# Designing a minibinder against carnitinyl-CoA dehydratase

The target is carnitinyl-CoA dehydratase, and the sequence used here may cover just one domain of the enzyme. Its binding site consists mostly of loops, with a few helical residues, and mixes exposed hydrophobic side chains with polar and charged ones.

Target sequence: MPEFVTSETRGPILIVTMNRPEVYNAVHPPMHMEMDAIWNDFRDNPDLWVAVLTGAGDKAFSAGNDLKHSASGKGGSIPDSGFAGLSKRFDLDKPVIAAVNGFAMGGGFETALACDIIIGADNSTYALPEVKVGFFAATGGVQRLSRFMSRTKANELLFTGRHMDAAEALGHGILNAVVPQADLMEAAMKMAEEIASQSPSSVRATKRVLNEMARAEGLNDSLAYSYEVLGELMKTEDHREGVTAFVEKRKPDWVNR

Starting minibinder, 93 residues: GPNVNARQFSELFNRFFGGDATGKAILFEMTEDDLDALMDKNYDKHPDVFDDLVKALETGDYDLSEEVLDAFAKLFLDIEHDYIELLKERGLR

Modelled complex:
Amino acid sequence: MPEFVTSETRGPILIVTMNRPEVYNAVHPPMHMEMDAIWNDFRDNPDLWVAVLTGAGDKAFSAGNDLKHSASGKGGSIPDSGFAGLSKRFDLDKPVIAAVNGFAMGGGFETALACDIIIGADNSTYALPEVKVGFFAATGGVQRLSRFMSRTKANELLFTGRHMDAAEALGHGILNAVVPQADLMEAAMKMAEEIASQSPSSVRATKRVLNEMARAEGLNDSLAYSYEVLGELMKTEDHREGVTAFVEKRKPDWVNR
Amino acid sequence: GPNVNARQFSELFNRFFGGDATGKAILFEMTEDDLDALMDKNYDKHPDVFDDLVKALETGDYDLSEEVLDAFAKLFLDIEHDYIELLKERGLR
């Protein structure tokens, strides 16, 4: 059976690779479903704590929606979790790092924006060009760009549909880092390892609160939710281990429970 | 050469892929001169696609096979990639 998305593990780190490089990792309905299933399994597997998402090849992270299926009227089915199983996914409390290996267009950029940390190759490029032809970035681009950067700069990108390079995206604060393409996966894995060296239950609690903010009616409600989540966290084995390790002046042994 | 000019290419793209917002937007951005140049650049990599497109235009038979449509989509994506590289050379506007 063809695999349009591949995955591998390295300790608590899941590496997910969009694998249609011959069509610049365009996402068609079977690939949306493979991605959805991979994220469901990642969510539910206690041995996996952080993921890295990248594209196969050296030219594109993702061109976005598949041309043929987008145009046919039979394609375009997107799972309830959204584009690439990610753009509307708020049930995943584990961090996802985007390692953007090349251009990210439309849904491809929206997939990167749905990740928690974004590292770009120095030749990566980004655009949400849909407004140029009477559409808009409906699968998270509008919502996420307007939150990631100053409002007026986000509006310029969203209202013009113009392209930007990795240096500009870094300057806006969209990207966490820009590295040579050859170093991209090393940089992404180093970030994943740093996250995995922290308490996984605390990292999940942090992201859970962040995910709830999409539904919260303001800062006061979000802070109230944070205290509920903190109370739950303080009952975990890892919370007790963190406290004990500090007193004993040793590194904690996290077990994600 | 390709024997398809930029206007003809755009008409064929819109007929088969015009429901795709991202691809349509990229095509709309290109000047006719840029698209013509990028088709010339990609001609040798796509030995049969341009011939199939020319035949469709000459005969008016737009009932293209899935194989031809897959090849046309790939041609366009190669052109898109090269267009993005061209934009980088020009400072990405």

Binder helices 1 and 4 gather around target Leu67 and Lys68. Helix 4 continues past target Tyr24 and Phe103, while helix 2 lies against target Pro129, Lys132 and Val133. All structures and outcomes below are computed predictions, unverified by experiment. Each variant edits the best binder so far, called the incumbent, and is compared with it.

## Phe28 to Arg and Glu29 to Tyr

Changing Phe28 to Arg and Glu29 to Tyr gives a far poorer predicted binder. In the incumbent's helix 2, Phe28 rests on target Val133, while Glu29 forms a salt bridge with target Lys132 and a hydrogen bond with target His163. The variant cannot be placed reliably, so its contacts are unknown. Putting a charge against valine and removing the lysine's acidic partner could both hurt.

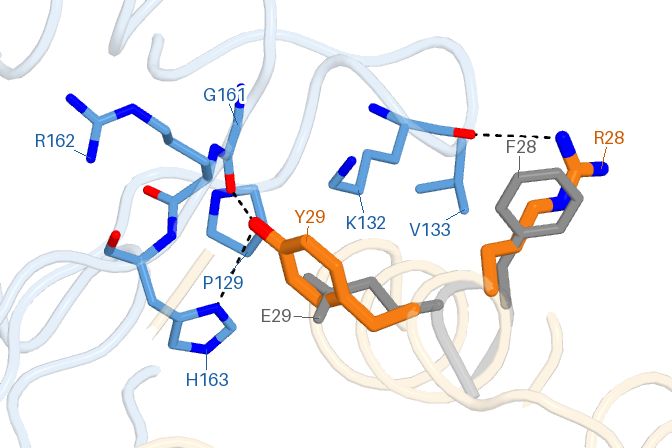
Binder Phe28 to Arg and Glu29 to Tyr, with old side chains in gray, new ones in orange, and target residues including Lys132, Val133 and His163 in blue. Throughout, dashed lines are the polar contacts of just the one model drawn; the text counts only contacts that most of the models share.

## Asp20 to Leu and Leu92 to Gln

The variant with Asp20 to Leu and Leu92 to Gln is far inferior by the score. Both positions lie in binder loops. Asp20 touches target Leu67 and hydrogen-bonds to target Ser70, and Leu92 lies against target Met164 and Asp165. No dependable binding arrangement emerges after the edits. Plausibly, leucine forfeits a side-chain hydrogen bond at one site and glutamine weakens hydrophobic packing at the other, but their effects cannot be separated.

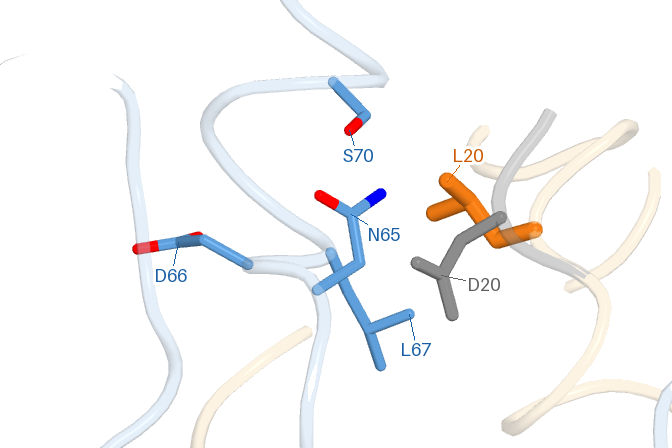
Binder Asp20 to Leu beside target Asn65, Asp66, Leu67 and Ser70.

## Asp70 to Glu and Ala73 to Lys

Together, Asp70 to Glu and Ala73 to Lys make a much poorer predicted binder. On the incumbent's helix 4, Asp70 pairs with the charge of target Lys68, and Ala73 sits against target Leu67. The variant's position on the target is too uncertain to assign contacts. Glutamate preserves the negative charge, so crowding by the long lysine is the likelier cause, though neither edit is tested alone.

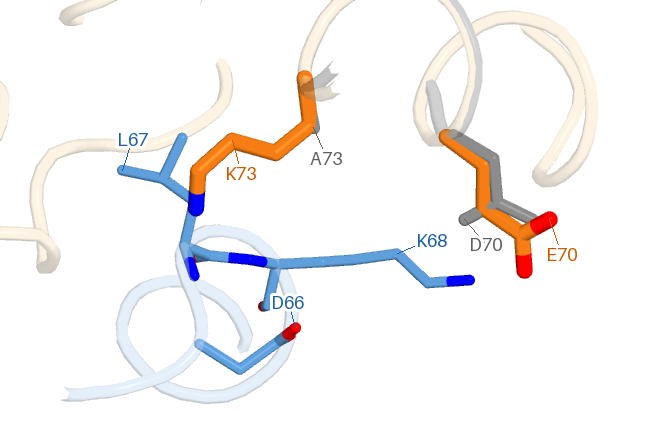
Binder Asp70 to Glu and Ala73 to Lys, overlaid on the earlier design's pose, with target Asp66, Leu67 and Lys68.

## Ile26 to His and Leu87 to Thr

With Ile26 to His and Leu87 to Thr, the design is inferior by the score. Binder Ile26, in helix 2, only grazes target Pro129 and His163, whereas histidine meets target Met105 and hydrogen-bonds to His163. However, binder Glu29 loses its hold on that same histidine, and the shorter Thr87 in helix 4 gives up most of leucine's contact with it. Binder Leu92 also leaves target Met164. The new bond seems not to repay these losses.

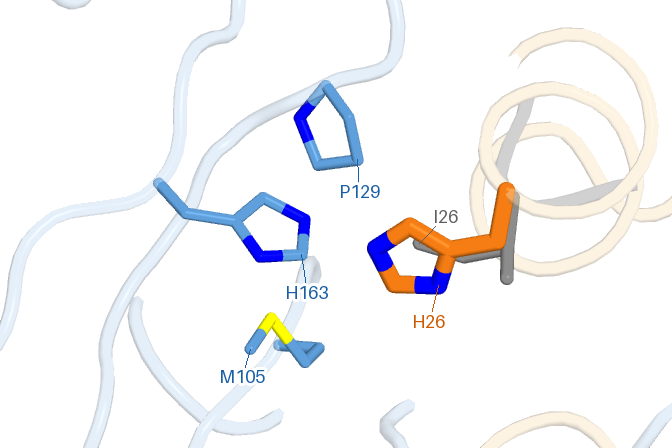
Binder Ile26 to His, with the old binder overlaid on the new pose, near target Met105, Pro129 and His163.

## Asp20 to Asn and Pro47 to Lys

Editing Asp20 to Asn and Pro47 to Lys yields a better predicted binder, and both edits are carried forward. Binder Asn20 keeps the contacts with target Leu67 and Ser70 and adds hydrogen bonds to the backbone of target Asn65 and Asp66. Unlike aspartate, its amide can donate hydrogen bonds to carbonyls. Elsewhere, binder Leu69 now meets target Lys68, and binder Glu80 meets target Phe103. Position 47, in binder helix 3, has no lasting target contact before or after. Asn20 is thus the more evident explanation, although an indirect effect of Lys47 remains possible.

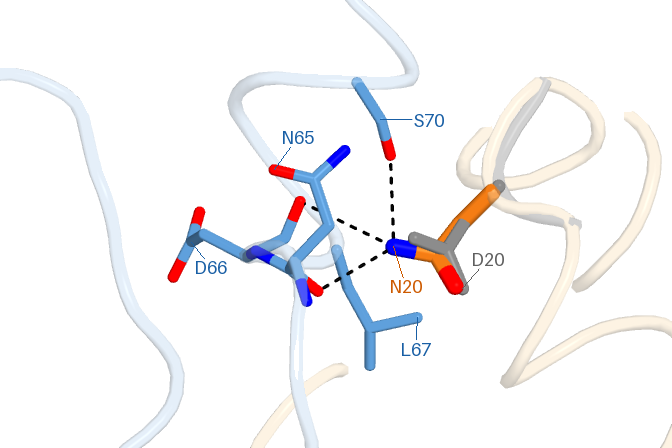
Binder Asp20 to Asn with target Asn65, Asp66, Leu67 and Ser70.

## Ala73 to Leu and Arg93 to Lys

The combination of Ala73 to Leu and Arg93 to Lys is greatly inferior by the score. The binder's terminal Arg93 forms a salt bridge with target Glu156 and lies against target Arg162 despite their like charges. Lys93 keeps neither contact. Binder Leu73 still touches target Leu67, but binder Asn20, Leu77 and Leu69 lose contacts with target Asp66, Leu67 and Lys68, respectively. The added bulk may displace this target loop, and the lost salt bridge may also contribute.

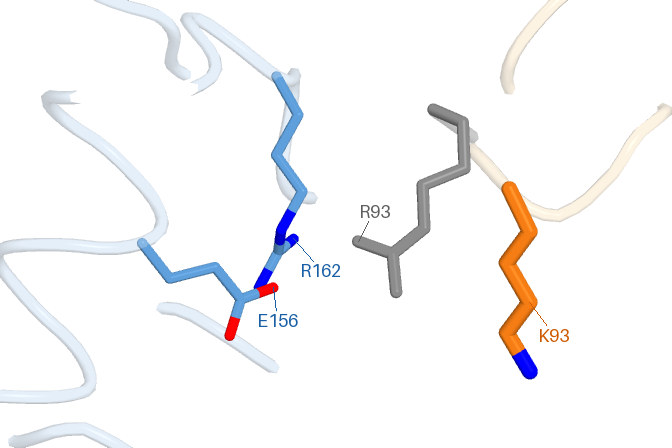
Binder Arg93 to Lys with target Glu156 and Arg162.

## Asn20 to Thr

On its own, Asn20 to Thr produces a far poorer predicted binder. Threonine touches target Leu67 and bonds to its backbone, but lacks asparagine's hydrogen bonds to target Asn65, Asp66 and Ser70. Binder Leu69, Lys74 and Glu80 lose packing as well. Polarity alone appears insufficient here: the target loop probably suits the reach and geometry of an amide.

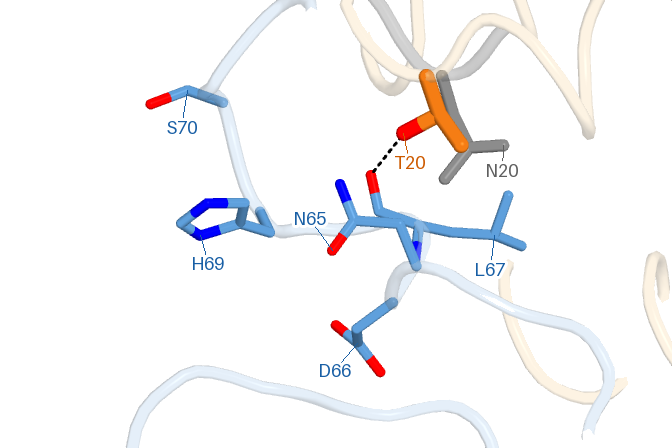
Binder Asn20 to Thr among target Asn65, Asp66, Leu67, His69 and Ser70.

## Glu29 to Asn

Glu29 to Asn is inferior to the incumbent by the score. The shorter, neutral side chain hydrogen-bonds to target Lys132 but gives up the salt bridge and the contact with target His163. Binder Glu80 also parts from target Phe103, and binder Arg93 from target Glu156. Glutamate's length and charge likely let it engage the lysine and histidine at once.

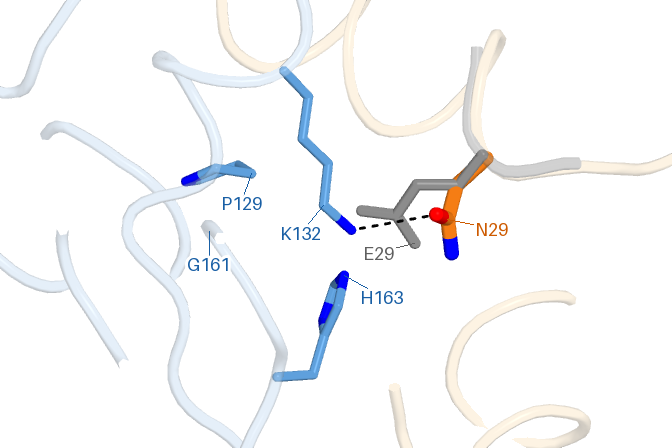
Binder Glu29 to Asn near target Pro129, Lys132, Gly161 and His163.

## Leu69 to Met and Lys74 to Leu

A poorer predicted binder results from Leu69 to Met and Lys74 to Leu. In the incumbent's helix 4, Leu69 rests on target Lys68 and Lys74 on target Glu22. Their replacements only brush those partners, with Leu74 also skimming target Val23. The packing of binder Glu80 and the salt bridge of binder Arg93 again disappear, suggesting a looser fit that cannot be assigned to either edit.

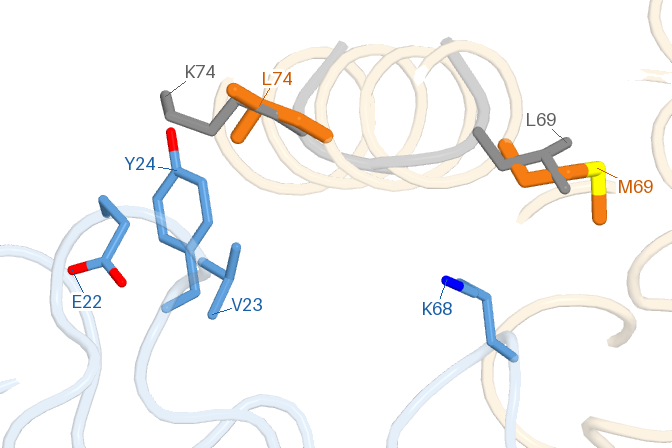
Binder Leu69 to Met and Lys74 to Leu with target Glu22, Val23, Tyr24 and Lys68.

## His81 to Tyr

His81 to Tyr is superior by the score, and this variant becomes the incumbent. Both side chains project from binder helix 4 against target Tyr24, Lys59 and Phe103. The gain belongs to this single edit, although the unchanged partners do not explain it. Tyrosine's larger ring may better cover a surface made of two aromatic rings and a lysine's hydrocarbon chain.

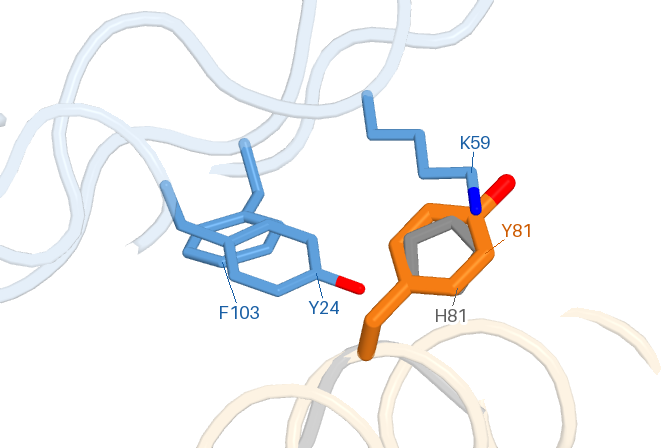
Binder His81 to Tyr beside target Tyr24, Lys59 and Phe103.

## Glu29 to Leu

Changing Glu29 to Leu makes a poorer predicted binder. Leucine still lies against target Lys132, but it can form neither the salt bridge nor the hydrogen bond to target His163. Taken with the asparagine variant, this suggests that neither packing nor a neutral hydrogen bond substitutes for the carboxylate.

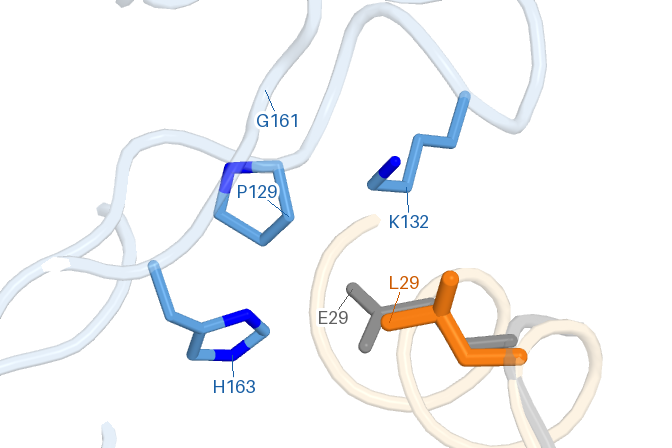
Binder Glu29 to Leu near target Pro129, Lys132, Gly161 and His163.

## Phe16 to Asn and Glu89 to Lys

The variant carrying Phe16 to Asn and Glu89 to Lys is about level by the score and is not adopted. Neither binder Phe16 in helix 1 nor Glu89 in helix 4 contacts the target consistently. Afterward, Asn16 just reaches target Ala71 and Lys89 remains unengaged, which probably explains why such large chemical changes matter so little.

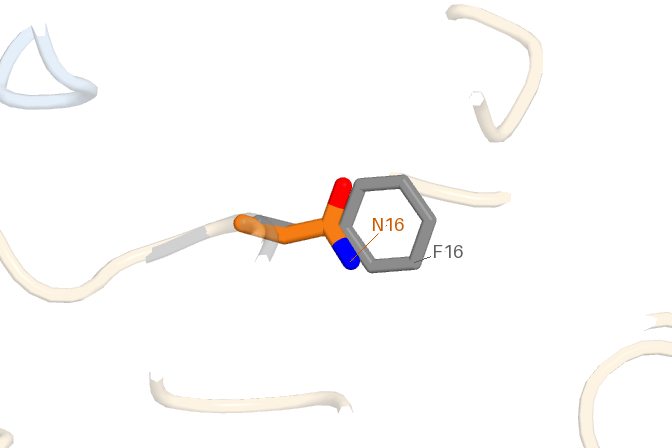
Binder Phe16 to Asn, with no target residue near enough to be drawn.

## Lys24 to Ala and Ala73 to Ser

Lys24 to Ala with Ala73 to Ser gives a comparable predicted binder, so the incumbent stays. In binder helix 2, alanine retains lysine's contact with target Val133, suggesting that the long charged chain is dispensable. Ser73 likewise stays against target Leu67. Binder Leu69 loses its contact with target Lys68 at no evident net cost.

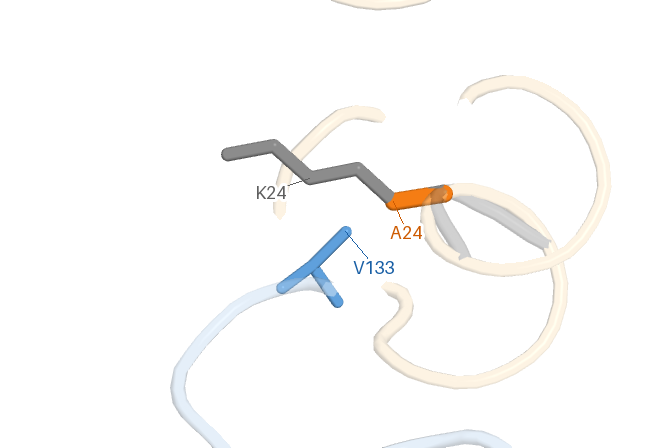
Binder Lys24 to Ala beside target Val133.

## Arg93 to Tyr

By the score, Arg93 to Tyr changes little, and the edit is not kept. In this incumbent, Arg93 only skims target Arg162 and His163, and tyrosine does the same. The earlier salt bridge to target Glu156 is already absent, so there seems to be little to lose at the binder's terminus.

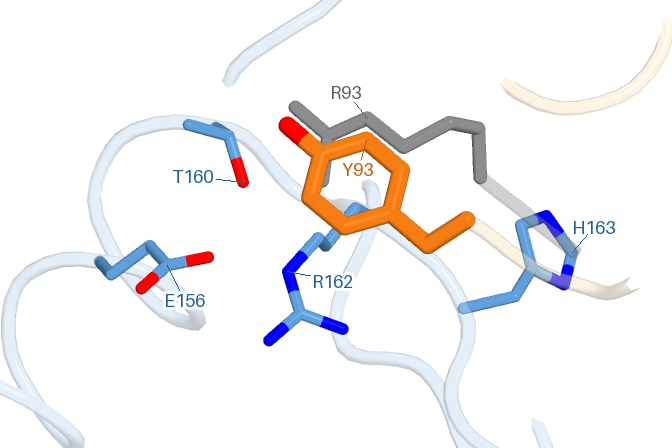
Binder Arg93 to Tyr with target Glu156, Thr160, Arg162 and His163.

## Ala73 to Ser

Tested alone, Ala73 to Ser is roughly equivalent by the score and is not carried forward. Serine touches target Leu67 as alanine does. Both variants with a large residue here fare much worse, which fits a size limit, although each also carries a second edit.

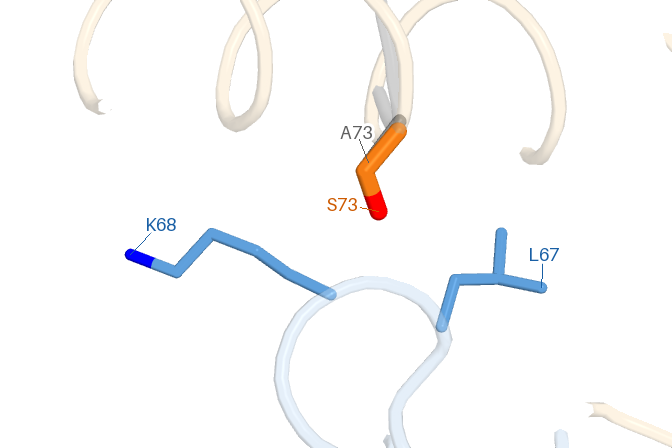
Binder Ala73 to Ser beside target Leu67 and Lys68.

## The design with Asp20 to Asn, Pro47 to Lys and His81 to Tyr

The best design overall carries these three edits and is a far better predicted binder than the starting one, with a confidently modelled interface.

Final sequence: GPNVNARQFSELFNRFFGGNATGKAILFEMTEDDLDALMDKNYDKHKDVFDDLVKALETGDYDLSEEVLDAFAKLFLDIEYDYIELLKERGLR

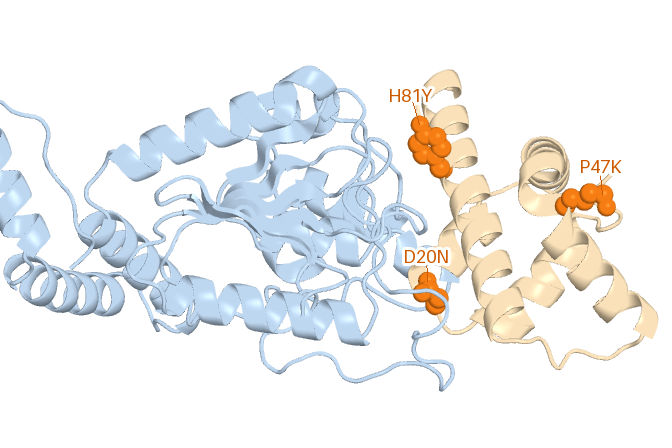
The whole final complex, with the target in pale blue, the binder in pale orange, and the edited side chains Asn20, Lys47 and Tyr81 as orange spheres.

## What this target wants from a binder

The predictions favor a close hydrophobic fit around target Leu67, supplied by binder Phe13, Phe17, Phe76 and Leu77, with a small alanine or serine at position 73. Next to it, binder Glu66 and Asp70 pair with target Lys68. Asparagine is the preferred residue among those tried at binder position 20, apparently because it bonds to the target loop's backbone.

They also favor glutamate at binder position 29, spanning target Lys132 and His163, and tyrosine over histidine at position 81, facing target Tyr24 and Phe103. Binder Phe28 on target Val133, Ile84 on target Met105, Leu87 on target His163 and Leu92 on target Met164 add nonpolar packing, though none is tested individually.

The computed outcomes argue against threonine at binder position 20 and neutral replacements at 29. Less directly, paired edits warn against bulk at 73, leucine at 20, and polar substitutes at 28, 87 and 92. Binder positions 16, 24, 89 and 93 appear tolerant in the final design, but the edits tried there bring no predicted gain.